Q: What is the target, and where is the site?

A: It is an ABM domain-containing protein from Phaeosphaeriaceae. The site spans a helical face, a loop and a strand. All structures and binding outcomes here are computed, not measured.

Q: My starting binder is an antibody Fv, numbered sequentially along each chain.

Target: MAASATPQAAITTSVHVKVIVDPVNTAAFLAALKRAQTVVTALPESVSWELYHKPEAPGEFRYTENWNASLEWIMAAAAENEACQEYFATTEKMLIKPREMEVWTRMDGDGWVVLKE

Binder: VH: DVQLQESGPSLVKPSQTLSLTCSVTGDSITSGYWSWIRKFPGNRLEYMGYVYSDGSTEYNPSLKSRISITRDTSKNQYYLDLNSVTTEDTATYYCANNADHYWGQGTLVTVSA VL: DIVLTQSPATLSVTPGNSVSLSCRASQSVFFQLHWYQQKSHESPRLLIKAMFIRASGIPSRFSGSGSGTDFTLSINSVETEDFGMYFCQQESAELSTFGGGTKLEIK

Here is the predicted structure of the unmutated complex.
Amino acid sequence: MAASATPQAAITTSVHVKVIVDPVNTAAFLAALKRAQTVVTALPESVSWELYHKPEAPGEFRYTENWNASLEWIMAAAAENEACQEYFATTEKMLIKPREMEVWTRMDGDGWVVLKE
Amino acid sequence: DVQLQESGPSLVKPSQTLSLTCSVTGDSITSGYWSWIRKFPGNRLEYMGYVYSDGSTEYNPSLKSRISITRDTSKNQYYLDLNSVTTEDTATYYCANNADHYWGQGTLVTVSA
Amino acid sequence: DIVLTQSPATLSVTPGNSVSLSCRASQSVFFQLHWYQQKSHESPRLLIKAMFIRASGIPSRFSGSGSGTDFTLSINSVETEDFGMYFCQQESAELSTFGGGTKLEIK
């Protein structure tokens, strides 16, 4: 099978997370997040993963995880994953506000998905 | 080791302001976020509001006209003021650290003529 | 407001048996669901945070699971010290709310 001919992985679930940490904890937060990201993106069901920040608001981050998996599967996988457990446990003290976590389903019909080359 | 201790009056008359203090040891109140919670007779729990690490607050909409949460970072204390109380405000009041989920021991406040 | 509905309101059990307590959220709270135990005249004690992480010092007979809106606290082989009230709490970016509680009592 040629890798360039592989069908684009379906995305059934998109997880959007906003995190605001005390800026003094930025390095520790990013280190914990990187460990979790590494394990998550090694899973075949993980399609893409992106981290965003606001330069004018130090400590504020948003990340997006796109999955070819159900929410139920994702939550079970995270619950069994030691790096994800460590991430939640260690970063909870770094937050200045609760995490905002949202779950979305991609609209796949009627041309709403456009992937540019 | 974080510890929280509520203090204030145990009896308040209707129409008065209920004022409580949470004294925190083992961590700074500028780290994480801190709340007031009450438990009514009959075991119903209600979040009243929080103060965030930057000093901003968020209040339960049902209490927004009557509640104020403030802090004194030099004393490592934060405070609850609930105005215009009625007998329906009789409850055990707790302060809590939401990031670590630690609670104080609670203080019963009775609102009675 | 996110409403949490706990069931049953009262659960009678013989020590040694296992039980499951339900908490249902009116909208998805993802992992942001915590479980507390409160015995008479005591402060609530955190049992499970973020749906599945046992708090420090909590025996392994306690476990949590869930689906974003439908959450379960399981207690395997209930001991006499486990009787009391159990509350779920959601911690969204907005105001946190509690379920109405489940009383676990001796049968």
């Amino acid at each position: 099978m040629a890798a360039s001919a592989t069908p684009q992985a379906a995305i059934t679930t998109s997880v959007h997370v906003k995190v605001i940490v005390d800026p003094v904890n930025t390095a520790a937060f990013l280190a914990a997040l990187k460990r979790a990201q590494t394990v998550v993106t090694a899973l075949p069901e993980s399609v893409s993963w992106e981290l965003y920040h606001k330069p004018e608001a130090p400590g504020e981050f948003r990340y997006t995880e796109n999955w070819n998996a159900s929410l139920e599967w994702i939550m079970a996988a995270a619950a069994e994953n030691e790096a994800c457990q460590e991430y939640f446990a260690t970063t909870e003290k770094m937050l200045i506000k609760p995490r905002e976590m949202e779950v979305w389903t991609r609209m796949d019909g009627d041309g709403w998905v456009v992937l540019k080359e | 080791d974080v510890q929280l201790q509520e203090s204030g009056p145990s009896l308040v008359k209707p129409s008065q302001t209920l004022s409580l203090t949470c004294s925190v040891t083992g961590d700074s109140i500028t780290s994480g976020y801190w709340s007031w919670i009450r438990k009514f007779p009959g075991n119903r729990l209600e979040y009243m509001g929080y103060v965030y690490s930057d000093g901003s607050t968020e209040y339960n909409p049902s209490l927004k006209s009557r509640i104020s949460i403030t802090r004194d970072t030099s004393k490592n204390q934060y405070y609850l003021d609930l105005n215009s109380v009625t007998t329906e405000d009789t409850a055990t009041y707790y302060c809590a650290n939401n990031a670590d989920h630690y609670w104080g021991q609670g203080t019963l406040v009775t609102v009675s003529a | 407001d996110i409403v949490l509905t706990q069931s049953p309101a009262t659960l009678s059990v013989t020590p040694g048996n296992s039980v499951s307590l339900s908490c249902r959220a009116s909208q998805s709270v993802f992992f942001q669901l915590h479980w507390y135990q409160q015995k008479s005249h005591e402060s609530p004690r955190l049992l499970i945070k973020a749906m599945f992480i046992r708090a420090s010092g909590i025996p392994s007979r306690f476990s949590g699971s869930g689906s974003g809106t439908d959450f379960t606290l399981s207690i395997n082989s209930v001991e006499t010290e486990d009787f009391g009230m159990y509350f779920c709490q959601q911690e969204s970016a907005e105001l946190s709310t509690f379920g109405g509680g489940t009383k676990l009592e001796i049968k």

Binder residues carry HC or LC, for heavy or light chain, and unlabelled residues are the target's. Does HC p.Tyr52Gln/LC p.Ala50Phe make it stick better?

A: Yes, predicted binding improves, making this the reference, the design to build on and beat. LC Phe50 reaches Phe88 and Glu92, plausibly filling space alanine left empty. HC residue 52 shifts from Lys97 and Pro98 to Ile96, while HC Tyr50 takes over its former partners.

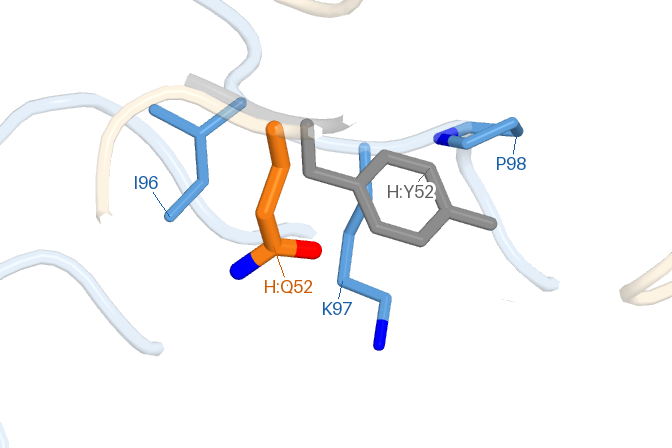
HC p.Tyr52Gln, old side chain gray and new orange, with target Ile96, Lys97 and Pro98 in blue. Throughout, dashed lines are the polar contacts of just the one model drawn; the text follows the consensus of the predictions, so the two can differ.

Q: Is binding better with HC p.Tyr33Phe/HC p.Ser53Asp/HC p.Asn98Tyr/LC p.Glu91Asp?

A: No, it is predicted to be far worse. HC Phe33 keeps the loop contacts, but HC Tyr50 loses them, and HC Asp53 sits near Asp22, where like charges may repel.

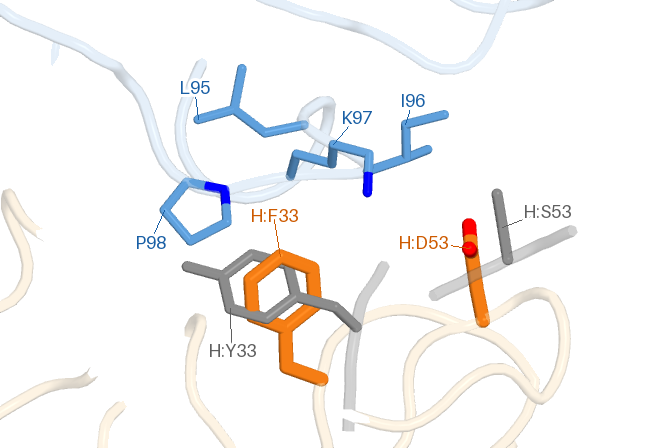
HC p.Tyr33Phe/HC p.Ser53Asp beside Leu95 through Pro98.

Q: Would HC p.Tyr33Trp/LC p.Ile53Trp/LC p.Ser92Asn make the complex more or less stable?

A: More stable in the model, so this becomes the reference. HC Trp33 adds Leu95 to its loop contacts. LC Trp53 extends beyond Gln85 to Cys84 and Phe88 and hydrogen-bonds to Ala79's backbone. LC Asn92 bonds to the backbone of Met101, which serine only grazed. Any of the three could contribute.

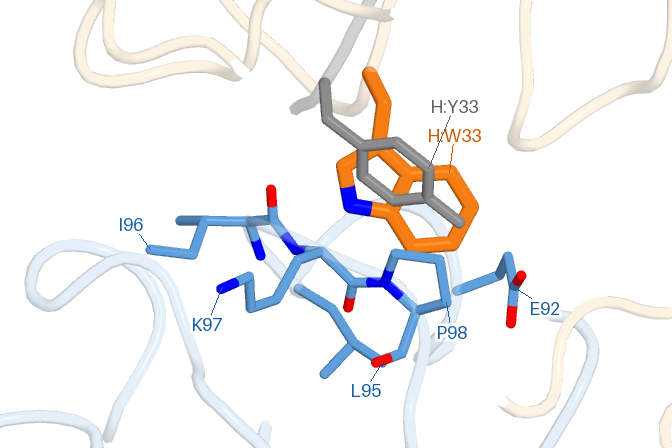
HC p.Tyr33Trp with Glu92 and Leu95 through Pro98.

Q: Does HC p.Gln52Phe tighten the grip?

A: No, predicted binding stays roughly level, and the reference stands. Phenylalanine rests against Lys97, which glutamine only brushed, but HC Glu58 loses its salt bridge to that lysine, perhaps cancelling the gain.

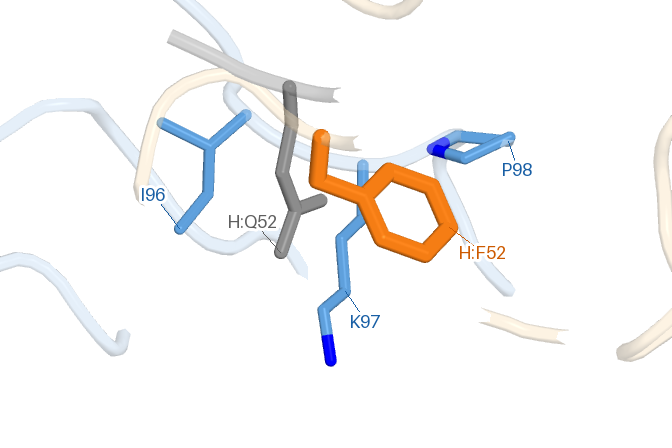
HC p.Gln52Phe beside Ile96, Lys97 and Pro98.

Q: Does it bind better with LC p.Phe30Leu/LC p.Gln32Asn/LC p.Trp53Arg/LC p.Asn92Ser?

A: No, the prediction is far worse. LC Arg53 trades tryptophan's broad helical contact for Ala89 alone, and LC Leu30 lets go of Val15 and Met75. The backbone bonds to Ala79 and Met101 also vanish, probably adding to the cost.

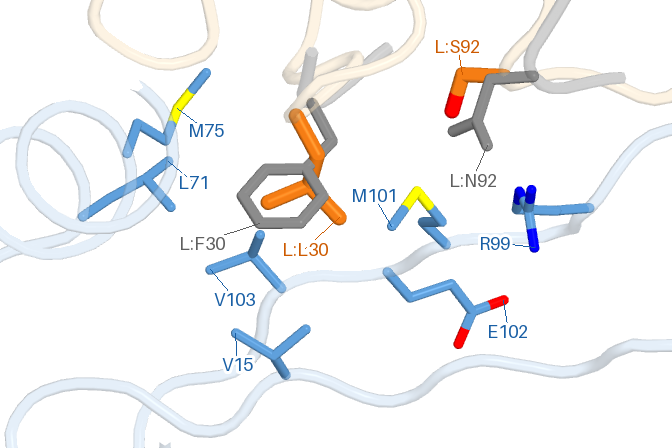
LC p.Phe30Leu/LC p.Asn92Ser with Leu71, Met75 and Met101.

Q: How does LC p.Met51Ala affect stability?

A: The modelled complex is more stable, and the mutation joins the reference. Methionine lay against Met75, whereas alanine has no lasting contact, so the contacts don't explain the gain.

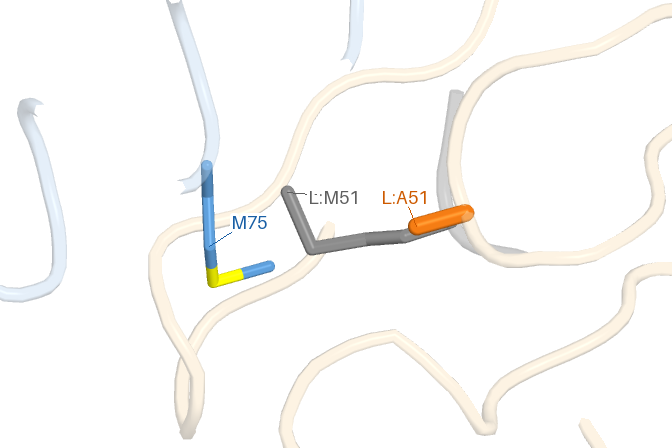
LC p.Met51Ala beside Met75.

Q: Does HC p.Ser31Glu/HC p.Tyr50Asn/HC p.His101Asn/LC p.Phe52Glu help it stick?

A: No, predicted binding falls sharply. LC Glu52 keeps Ala79 but loses Met75, and its charge probably suits that nonpolar patch poorly. HC Asn50 also loses Lys97, and LC Trp53 its backbone bond.

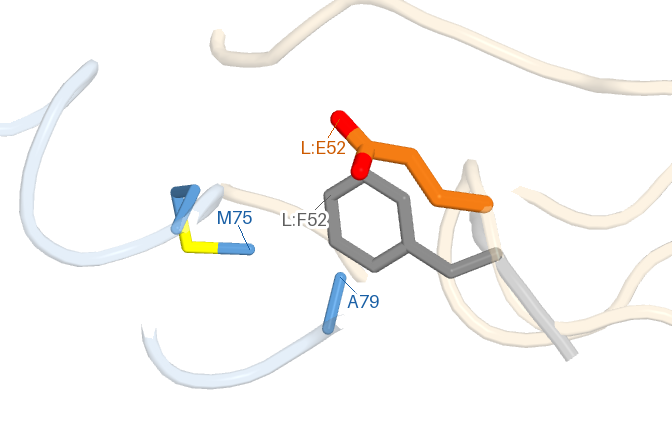
LC p.Phe52Glu with Met75 and Ala79.

Q: Is binding better with HC p.Glu58Met/HC p.Asp100Arg/LC p.Phe30Leu/LC p.Trp53Lys?

A: No, it is computed to be far worse. The HC mutations remove salt bridges to Lys97 and Lys93, while LC Lys53 gives up tryptophan's helical contacts and merely skims Ala89. LC Leu30 exchanges Met75 for Glu102 and Val103. This round cannot separate their effects.

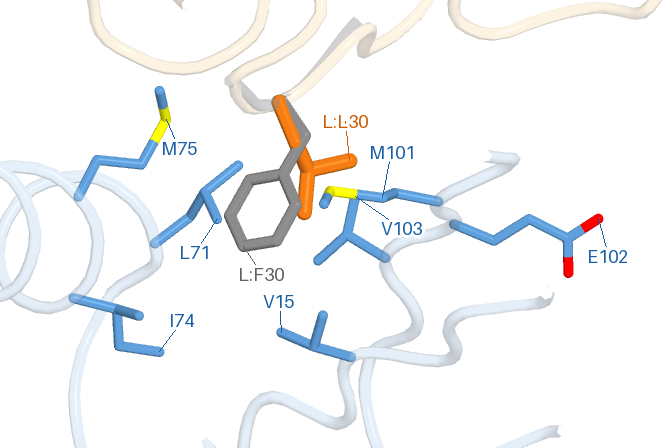
LC p.Phe30Leu among Val15, Leu71, Met75 and Met101 through Val103.

Q: Would LC p.Phe30Val/LC p.Gln32Asn/LC p.Phe52Ile/LC p.Leu95Thr raise or lower stability?

A: Predicted stability rises, and all four enter the reference. LC Val30 leaves Val15 and Met75 for Glu102 and Val103, and LC Ile52 adds Ala78 to Met75 and Ala79. LC Asn32 preserves the bond to Arg99's backbone, while LC Thr95 makes no stable contact. Smaller side chains may let the surfaces settle together, since LC Phe50 now also reaches Arg99 and Met101.

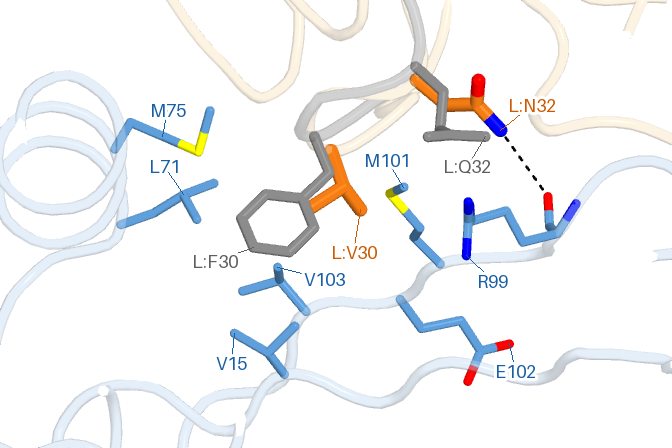
LC p.Phe30Val/LC p.Gln32Asn with Leu71, Arg99 and Met101 through Val103.

Q: Does HC p.Glu58Asp/LC p.Val30Tyr strengthen the hold?

A: No, the expected hold is much weaker. The shorter HC Asp58 loses the Lys97 salt bridge. LC Tyr30 loses Leu71 and Met101, perhaps because it fits poorly where valine sat.

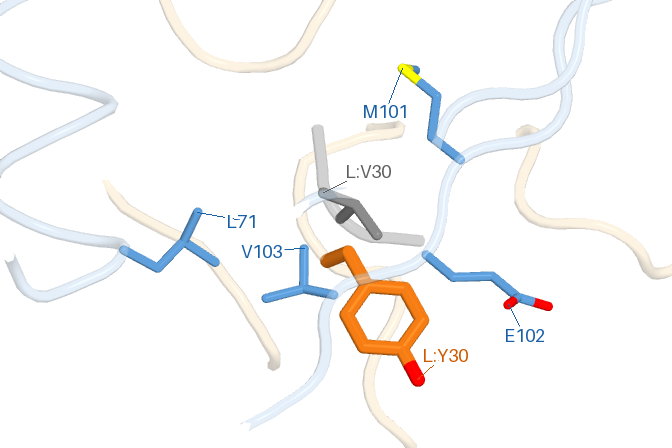
LC p.Val30Tyr beside Leu71 and Met101 through Val103.

Q: Does it bind better with HC p.Asn98Asp?

A: No, the prediction is about the same, so the reference stays. Asparagine only grazed Glu92, and aspartate has no steady partner. A salt bridge appears between HC Asp27 and Lys93 without evident benefit.

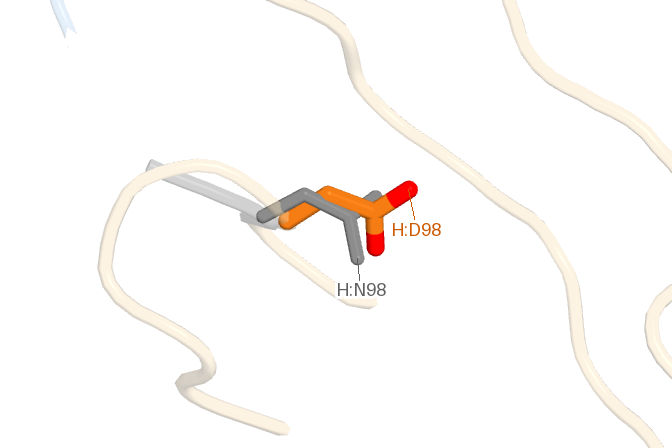
HC p.Asn98Asp, with no target residue near enough to draw.

Q: Is the complex more or less stable with HC p.Trp33Asn/HC p.Tyr50Arg?

A: Less stable, by prediction. HC Asn33 gains a hydrogen bond to Ile96's backbone but surrenders tryptophan's packing across Glu92 and the loop, probably a poor trade. HC Arg50 keeps Pro98 and loses Lys97.

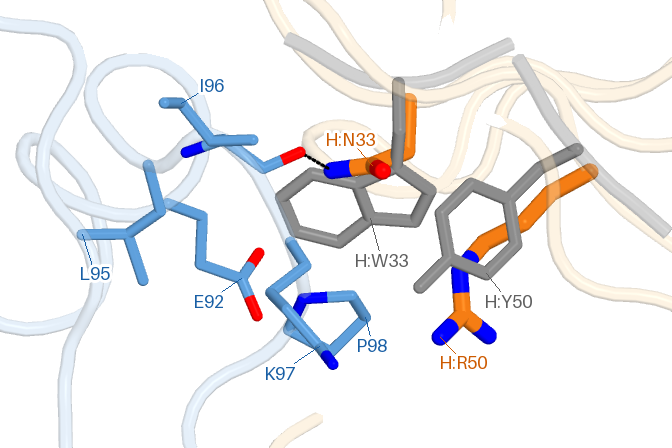
HC p.Trp33Asn/HC p.Tyr50Arg with Glu92 and Leu95 through Pro98.

Q: Does LC p.Trp53Thr make it stick better?

A: No, modelled binding worsens. Threonine hydrogen-bonds to Gln85 and touches Phe88 and Ala89, but loses Cys84 and Ala78, whose backbone tryptophan bonds to in the reference. The large ring's reach seems to matter.

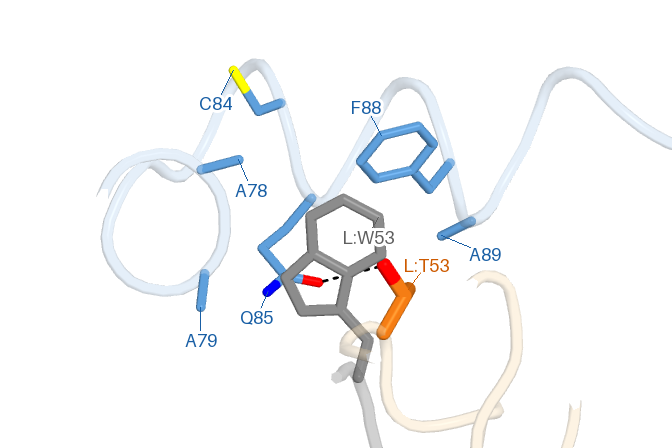
LC p.Trp53Thr among Ala78, Cys84, Gln85, Phe88 and Ala89.

Q: Is binding better with HC p.Tyr50Asp/LC p.Ile52Val?

A: No, it is predicted to be similar, and neither is kept. HC Asp50 drops Lys97 and Pro98, and LC Val52 drops Ala78 while retaining Met75 and Ala79. The lost contacts appear dispensable, though LC Trp53 may compensate by reaching Ala79.

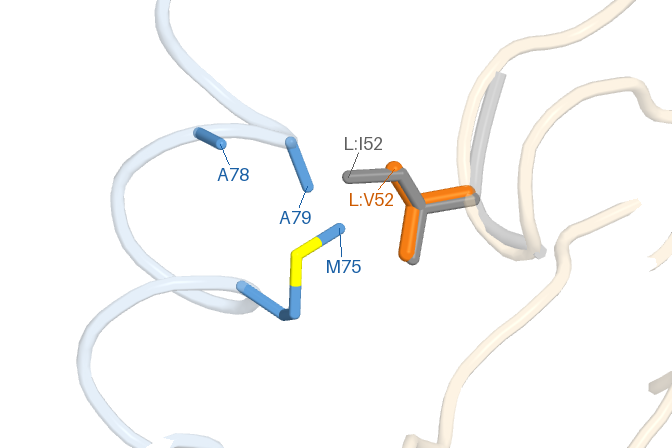
LC p.Ile52Val beside Met75, Ala78 and Ala79.

Q: What would HC p.Glu58Asp/LC p.Phe50Ala/LC p.Ile52Arg do to stability?

A: The computed complex is far less stable. LC Ala50 abandons Phe88, Glu92, Arg99 and Met101, probably leaving a gap. LC Arg52 brings charge against Met75, Ala76 and Ala79, and HC Asp58 loses the Lys97 bridge.

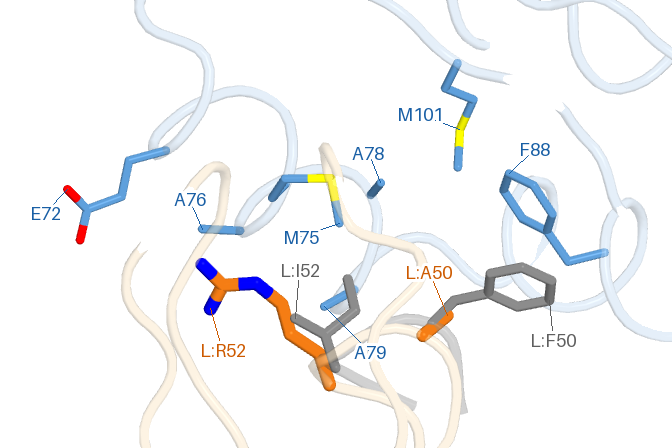
LC p.Phe50Ala/LC p.Ile52Arg with Met75, Ala79, Phe88 and Met101.

Q: Does HC p.Ser31Val/LC p.Asn92Asp improve the grip?

A: No, predicted binding is much worse. HC residue 31 only brushes Lys93 either way, but LC Asp92 loses both its packing and its backbone bond with Met101. Aspartate lacks asparagine's hydrogen-bond donor, a plausible cause, although HC Trp33 also slips off Leu95 and Ile96.

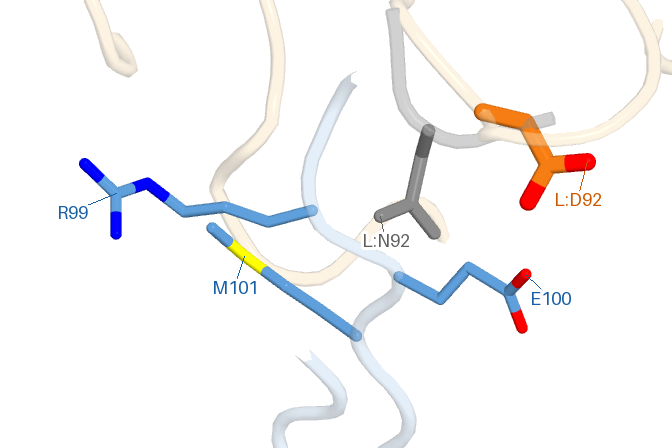
LC p.Asn92Asp beside Arg99, Glu100 and Met101.

Q: Does it bind better with LC p.Trp53Gln?

A: No, worse in the model. Glutamine scarcely reaches Phe88 and loses Ala78, Cys84 and Gln85, suggesting that a flexible polar chain cannot replace the broad ring.

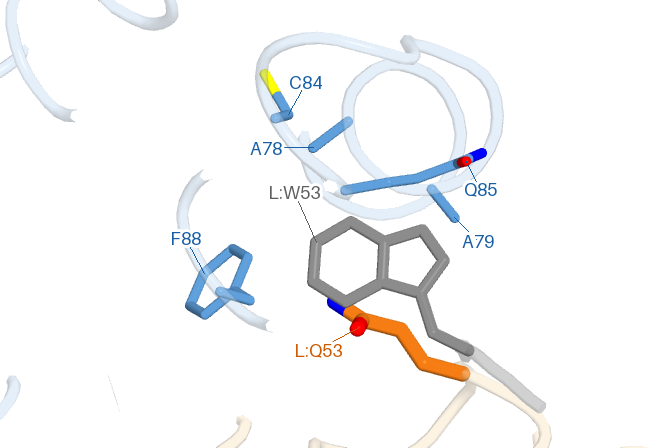
LC p.Trp53Gln among Ala78, Cys84, Gln85 and Phe88.

Q: Which design comes out best overall?

A: The reference from round nine, with a confidently modelled interface and far better predicted binding than the start.

Its sequence: VH: DVQLQESGPSLVKPSQTLSLTCSVTGDSITSGWWSWIRKFPGNRLEYMGYVQSDGSTEYNPSLKSRISITRDTSKNQYYLDLNSVTTEDTATYYCANNADHYWGQGTLVTVSA VL: DIVLTQSPATLSVTPGNSVSLSCRASQSVVFNLHWYQQKSHESPRLLIKFAIWRASGIPSRFSGSGSGTDFTLSINSVETEDFGMYFCQQENAETSTFGGGTKLEIK

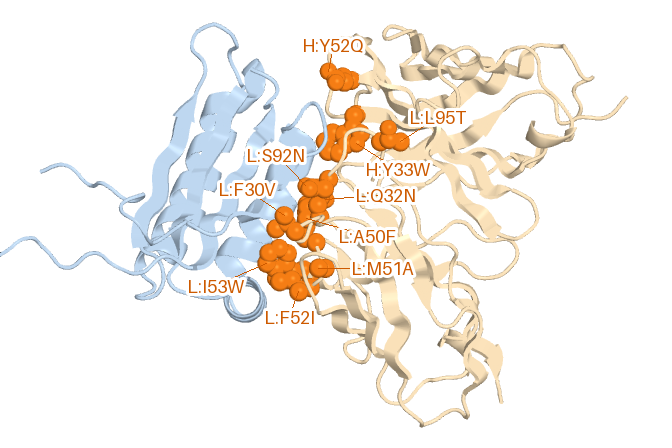
The whole final complex, target pale blue and binder pale orange, with side chains that differ from the start as orange spheres.

Q: So what does this target want from a binder?

A: The predictions favor broad aromatic packing: LC Trp53 on the helical face, LC Phe50 between Phe88 and Met101, and HC Trp33 across the loop. Only LC Trp53 among these is supported by single mutations.

Around them, the favored side chains are compact and nonpolar: LC Val30, LC Ala51 and isoleucine, or perhaps valine, at LC 52. LC Asn32 and LC Asn92 offer amides to the backbone of Arg99 and Met101, and HC Glu58 has the length to reach Lys97.

The predictions argue against shrinking those aromatic anchors. Less certainly, because the mutations come in groups, they also disfavor charge at LC 52, 53 or 92, a shorter acid at HC 58, and an acid facing Asp22.